Antibody recognition of the PpiC domain of PrsA 1

A surface that mixes polar loops with a few nonpolar side chains poses two chemical problems: a binder must cover the nonpolar groups, and it must replace the hydrogen bonds that polar groups lose when water is displaced. The target here, the PpiC domain of the foldase PrsA 1 from Lactobacillus johnsonii, presents such a surface to an antibody Fv. All structures are models, and every effect on binding is computed from them rather than measured.

Target sequence: QPEVTVQHILVSKKSTAEDVIKQLQDGGDFKKLAKKYSTDTATKNDAGKLPAFDSTDSTLDSSFKTAAFKLKTGEITTTPVKTQYGYHVIKMIK

Starting Fv: VH: QVQLVQSGAEVKKPGASVKVSCKAFGYTFTKSAIHWVRQAPGQGLEWVGWIFIYYGKTRYAQKFQGRVTMTRDTSISTAYMELSRLRSDDTAVYYCARSEGMFAPEMDSWGQGTMVTVSS VL: DIQMTQSPSSVSASVGDRVTIACQASQYVNEILNWYQQRPGKAPQLLIYKASTLQSGVPSRFSGSGSGTDFTLTINSLQPEDFATYYCQQAYDLPFTFGGGTKLEIK

Numbering is sequential along each chain. Antibody residues are marked HC (heavy chain) or LC (light chain), and unmarked residues belong to the target. At the start, HC F103 of CDR-H3 sits among H8, L10, D40, L50, L60, Y85 and H88. CDR-H2 meets A42, P51, D57 and T59, while CDR-L3 follows the loop from T41 to N45.

The first candidate carries LC Y92W, in CDR-L3, and its predicted affinity is much higher. Tyrosine rests against K44 alone, whereas tryptophan also covers S38 and T39 and adds a backbone hydrogen bond to K44. The broader indole ring probably spans this loop better. This design becomes the current lead, the base for further substitution.

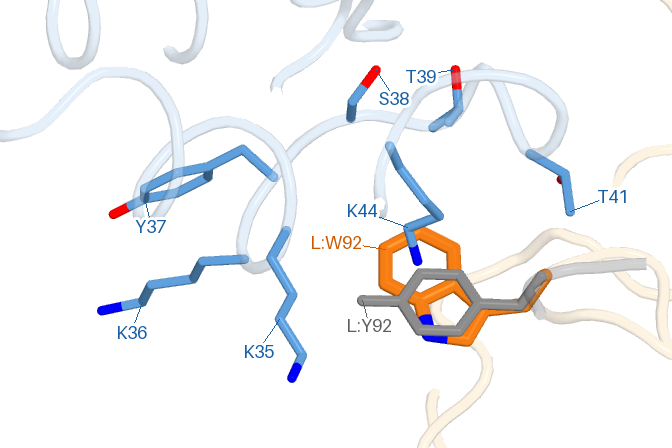
LC Y92W, with the old side chain in gray, the new one in orange, and target residues including S38, T39 and K44 in blue. Here and below, any dashes link polar atoms that lie close in one sampled model; only those that persist from model to model count as bonds in the text.

HC F103Y is strongly disfavored by the calculation. The ring keeps most of its neighbors but loses L50 and L60, and a new contact between LC W92 and K36 does not compensate. The added hydroxyl may be costly to bury, or may shift the ring away from the leucines. Phenylalanine stays.

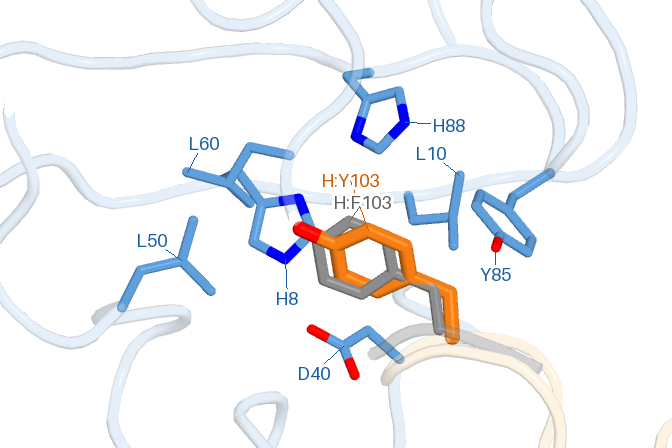
HC F103Y among H8, L10, L50, L60, Y85 and H88.

With HC G101D + HC M102R, both in CDR-H3, the antibody is more likely to bind, by the model. Where glycine only grazes Y85, aspartate lies against it and forms a hydrogen bond. Arginine, like the methionine it replaces, makes only glancing contacts in this model. Elsewhere, LC W92 gains K36 and HC A104 loses Y85. The new hydrogen bond is a plausible cause, but the two substitutions cannot be separated here. Both enter the current lead.

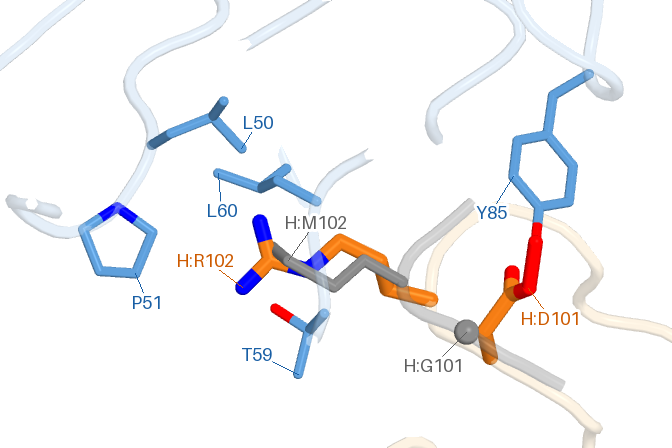
HC G101D + HC M102R beside L50, T59, L60 and Y85.

HC D101M + LC K50L is predicted to weaken binding. Methionine touches T59 and Y85 but lacks aspartate's hydrogen bond, and leucine in CDR-L2 gives up lysine's faint contact with Y85. Extra packing by neighboring CDR-H3 residues apparently falls short of what is lost. Either substitution could be responsible, and neither is kept.

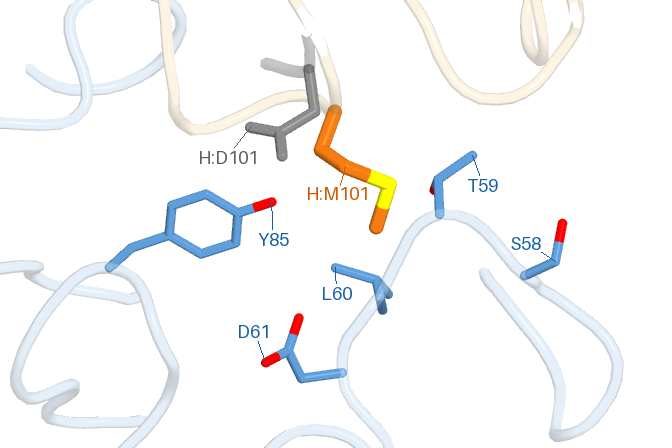
HC D101M near T59 and Y85.

Next comes HC S99Q, near the base of CDR-H3, which the calculation slightly favors. Neither serine nor glutamine has a lasting contact with the target, although HC A104 returns to Y85. An indirect effect on the shape of the loop is possible. The substitution joins the current lead.

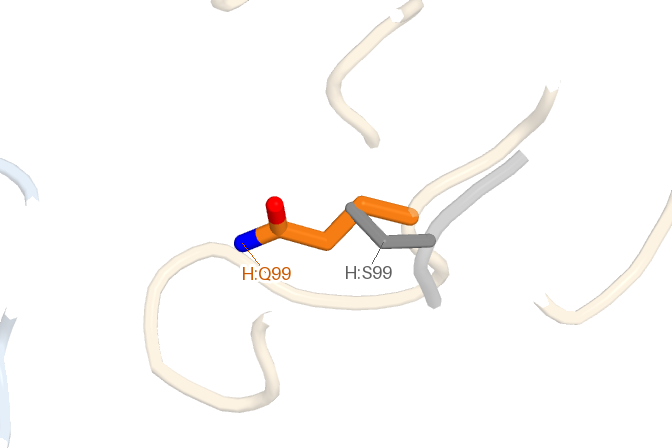
HC S99Q, with no target residue close enough to be drawn.

For HC R102M + LC W92Y, which restores two starting residues, predicted affinity is much lower. In the current lead, HC R102 now forms a salt bridge with D57, hydrogen bonds to T59 and lies against T59 and L60. Uncharged methionine merely brushes this area. LC Y92 hydrogen bonds to K44 and the backbone of K35 but leaves S38 and T39 uncovered. Both reversions may contribute, and the pair is dropped.

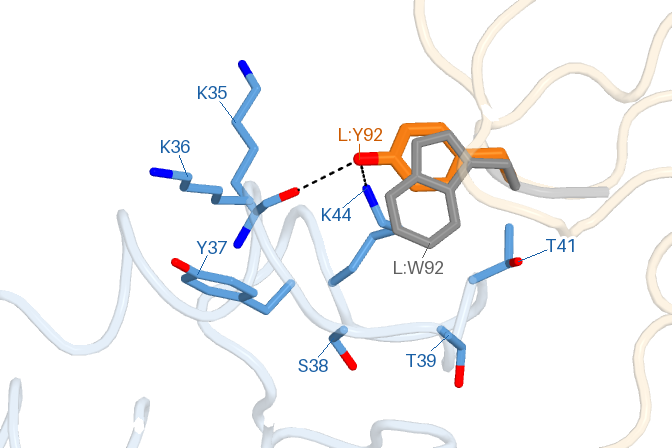
LC W92Y beside K35, S38, T39 and K44.

LC I32S, in CDR-L1, leaves predicted affinity about the same. The short serine no longer reaches T39, and HC D101 loses its hydrogen bond to Y85, while HC Y55 and HC F103 gain contacts. These shifts may offset one another. The current lead keeps isoleucine.

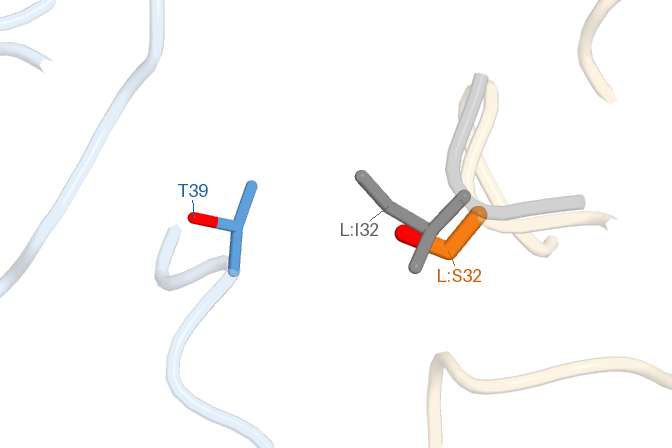
LC I32S next to T39.

The candidate with HC D101L + HC R102M is less likely to bind, by the model. Leucine still meets Y85 but cannot hydrogen bond through its side chain, and methionine loses arginine's hold on D57, T59 and L60. New salt bridges from HC K57 and HC R59 to D46 do not make up the difference. This stretch of CDR-H3 seems better served by the charged pair, which stays.

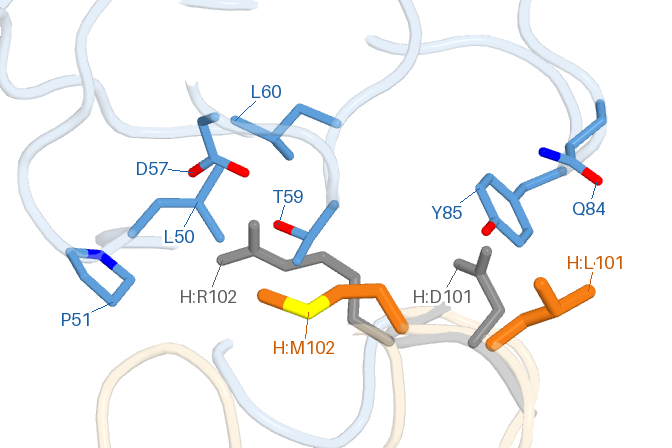
HC D101L + HC R102M near D57, T59, L60 and Y85.

The calculation finds LC F96L, in CDR-L3, roughly neutral. Phenylalanine rests on T41 and leucine scarcely reaches it, which suggests that this contact contributes little. The substitution is not carried forward.

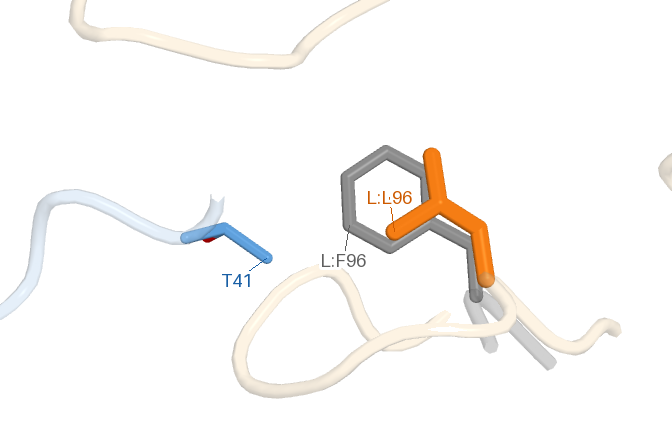
LC F96L next to T41.

HC F103Y + LC D93Y is disfavored by the calculation. HC Y103 again loses L60. In CDR-L3, LC Y93 trades aspartate's hydrogen bond to N45 for packing against K35 and K44 and a hydrogen bond to the K35 backbone. Given its earlier result, the HC substitution could explain the decline, so the effect of the LC substitution remains uncertain. Neither is adopted.

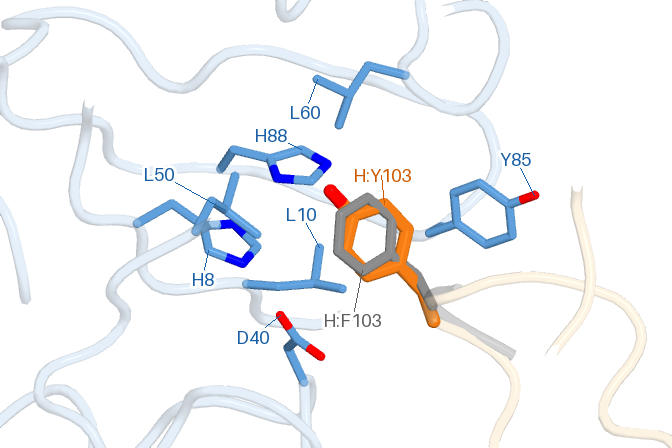
HC F103Y surrounded by H8, L10, D40, L60, Y85 and H88.

Two CDR-L3 substitutions, LC A91Q + LC W92L, are together predicted to weaken binding. Glutamine loses the backbone hydrogen bond that alanine makes to T41, and leucine retains only K44 among tryptophan's partners. The result fits a need for broad coverage of this loop, though it isolates neither change. The current lead stands.

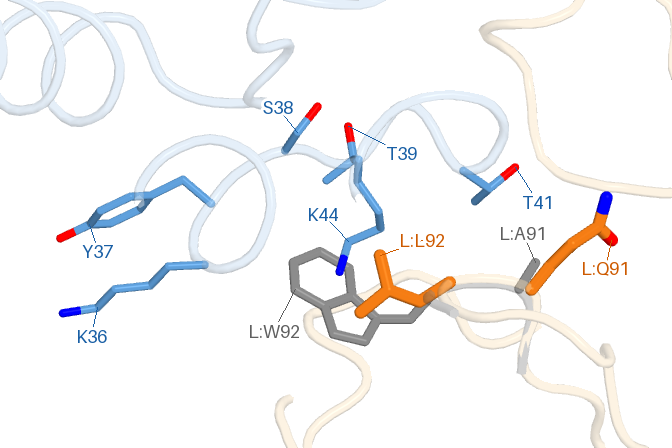
LC A91Q + LC W92L beside S38, T39, T41 and K44.

When HC F103Y is made alone in the current lead, predicted affinity is lower. Contact with L60 disappears once more, and HC A104 slips off Y85. The recurring loss suggests that this partly nonpolar pocket suits a ring without a hydroxyl, and phenylalanine is retained.

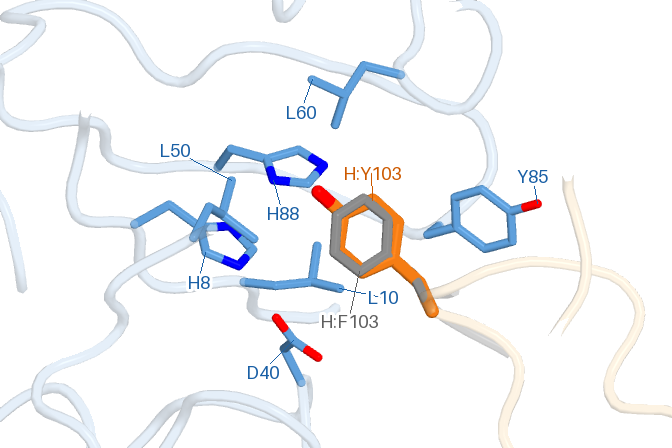
HC F103Y with L10, L50, L60 and Y85 around it.

HC F103G makes the antibody far less likely to bind, by the model. No reliable bound arrangement emerges, so there are no new contacts to interpret. Glycine removes the entire ring that sits among H8, L10, L60, Y85 and H88, and the result is consistent with that ring anchoring the interface. The candidate is set aside.

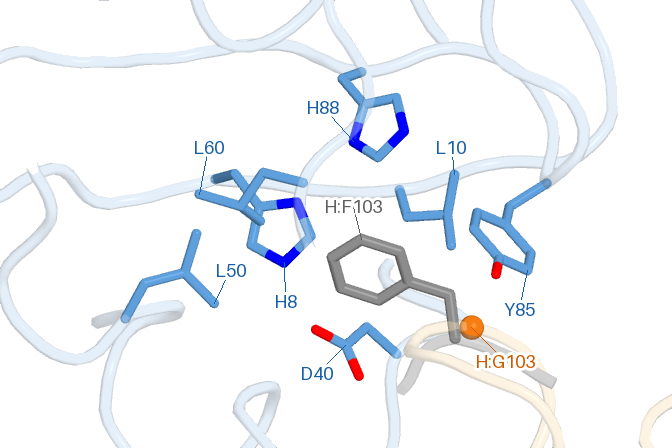
HC F103G among H8, L10, L60, Y85 and H88.

At the next position in CDR-H3, HC A104W is disfavored by the calculation. Tryptophan finds no partner beyond Y85, which alanine already touches. HC R102 gains contact with Y85 but loses L60, and HC D101 loses its hydrogen bond. The added bulk appears to disturb its neighbors, so alanine remains.

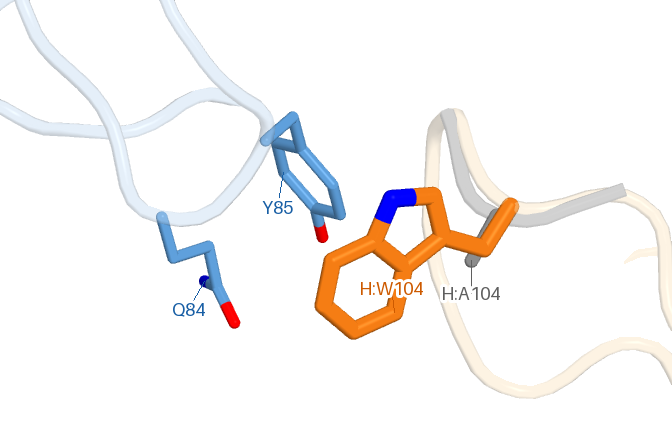
HC A104W beside Q84 and Y85.

HC Y55N, in CDR-H2, brings no appreciable change in predicted affinity. Asparagine lacks tyrosine's hydrogen bond to D57 and only skims P51. HC Y54 also loses its packing, while HC K31 gains a hydrogen bond to the backbone of S58. This region seems able to rearrange at little cost. The current lead is unchanged.

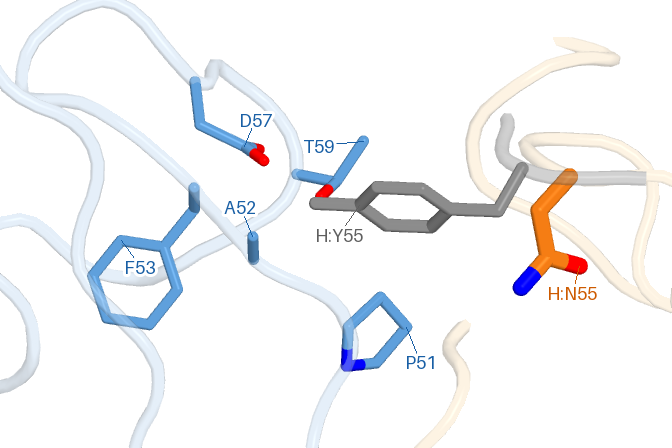
HC Y55N near P51, A52 and D57.

With HC Y55M + LC L94H, the antibody is about as likely to bind as the current lead, by the model. Methionine keeps P51 but loses the bond to D57, and histidine in CDR-L3 touches A42 as well as T41. Salt bridges appear from HC K57 and HC R59 to D46 without a net benefit. The pair is not kept.

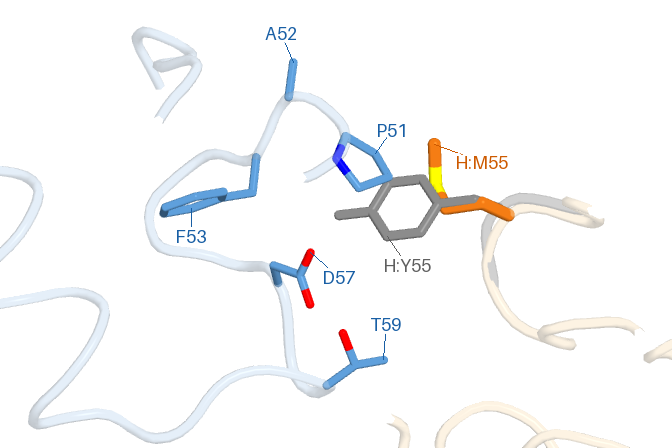
HC Y55M near P51 and D57.

LC A91L is predicted to weaken binding. The backbone hydrogen bond to T41 survives, so the local contacts do not explain the result. Farther away, LC E31 gains a hydrogen bond to S12, but HC K31, HC Y54 and HC D101 lose interactions, perhaps because the larger side chain shifts how the Fv sits. Alanine is retained.

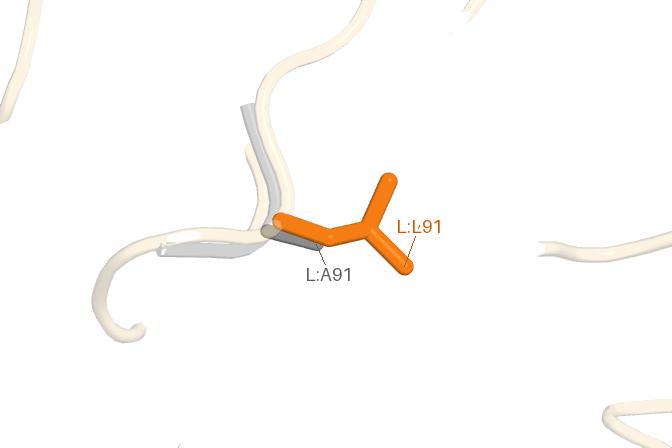
LC A91L, with no target residue near enough to be shown.

The best design overall carries HC S99Q + HC G101D + HC M102R + LC Y92W. Its predicted affinity is much higher than that of the starting Fv, and its interface is modelled with confidence.

Final Fv: VH: QVQLVQSGAEVKKPGASVKVSCKAFGYTFTKSAIHWVRQAPGQGLEWVGWIFIYYGKTRYAQKFQGRVTMTRDTSISTAYMELSRLRSDDTAVYYCARQEDRFAPEMDSWGQGTMVTVSS VL: DIQMTQSPSSVSASVGDRVTIACQASQYVNEILNWYQQRPGKAPQLLIYKASTLQSGVPSRFSGSGSGTDFTLTINSLQPEDFATYYCQQAWDLPFTFGGGTKLEIK

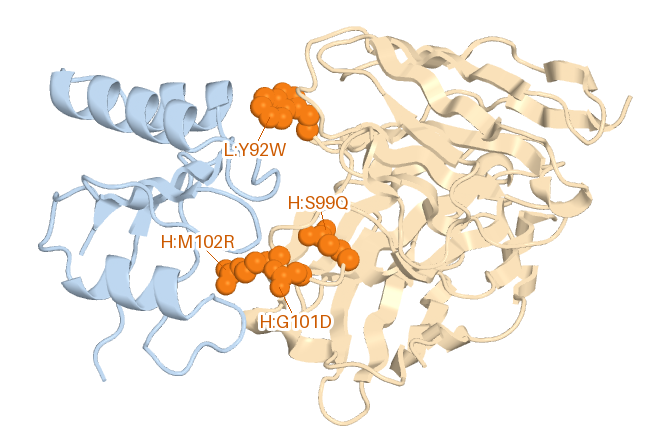
The whole final complex, with the target in pale blue, the antibody in pale orange and the side chains that differ from the start as orange spheres.

Against this target, the predictions favor an interface built on two aromatic residues: phenylalanine at HC 103, in the pocket lined by H8, L10, L60, Y85 and H88, and tryptophan at LC 92, across S38, T39 and K44. Beside the pocket they favor a charged pair, with HC D101 hydrogen bonding to Y85 and HC R102 reaching D57 and T59. Glutamine at HC 99 adds a slight, apparently indirect benefit.

The calculations argue against adding a hydroxyl or removing the ring at HC 103, and against bulky replacements for the alanines at HC 104 and LC 91. They also disfavor designs with a smaller residue at LC 92 or nonpolar residues at HC 101 and HC 102, although the evidence for those two HC positions comes only from combined substitutions. HC 55, LC 32, LC 94 and LC 96 tolerate the replacements tried, with no predicted gain.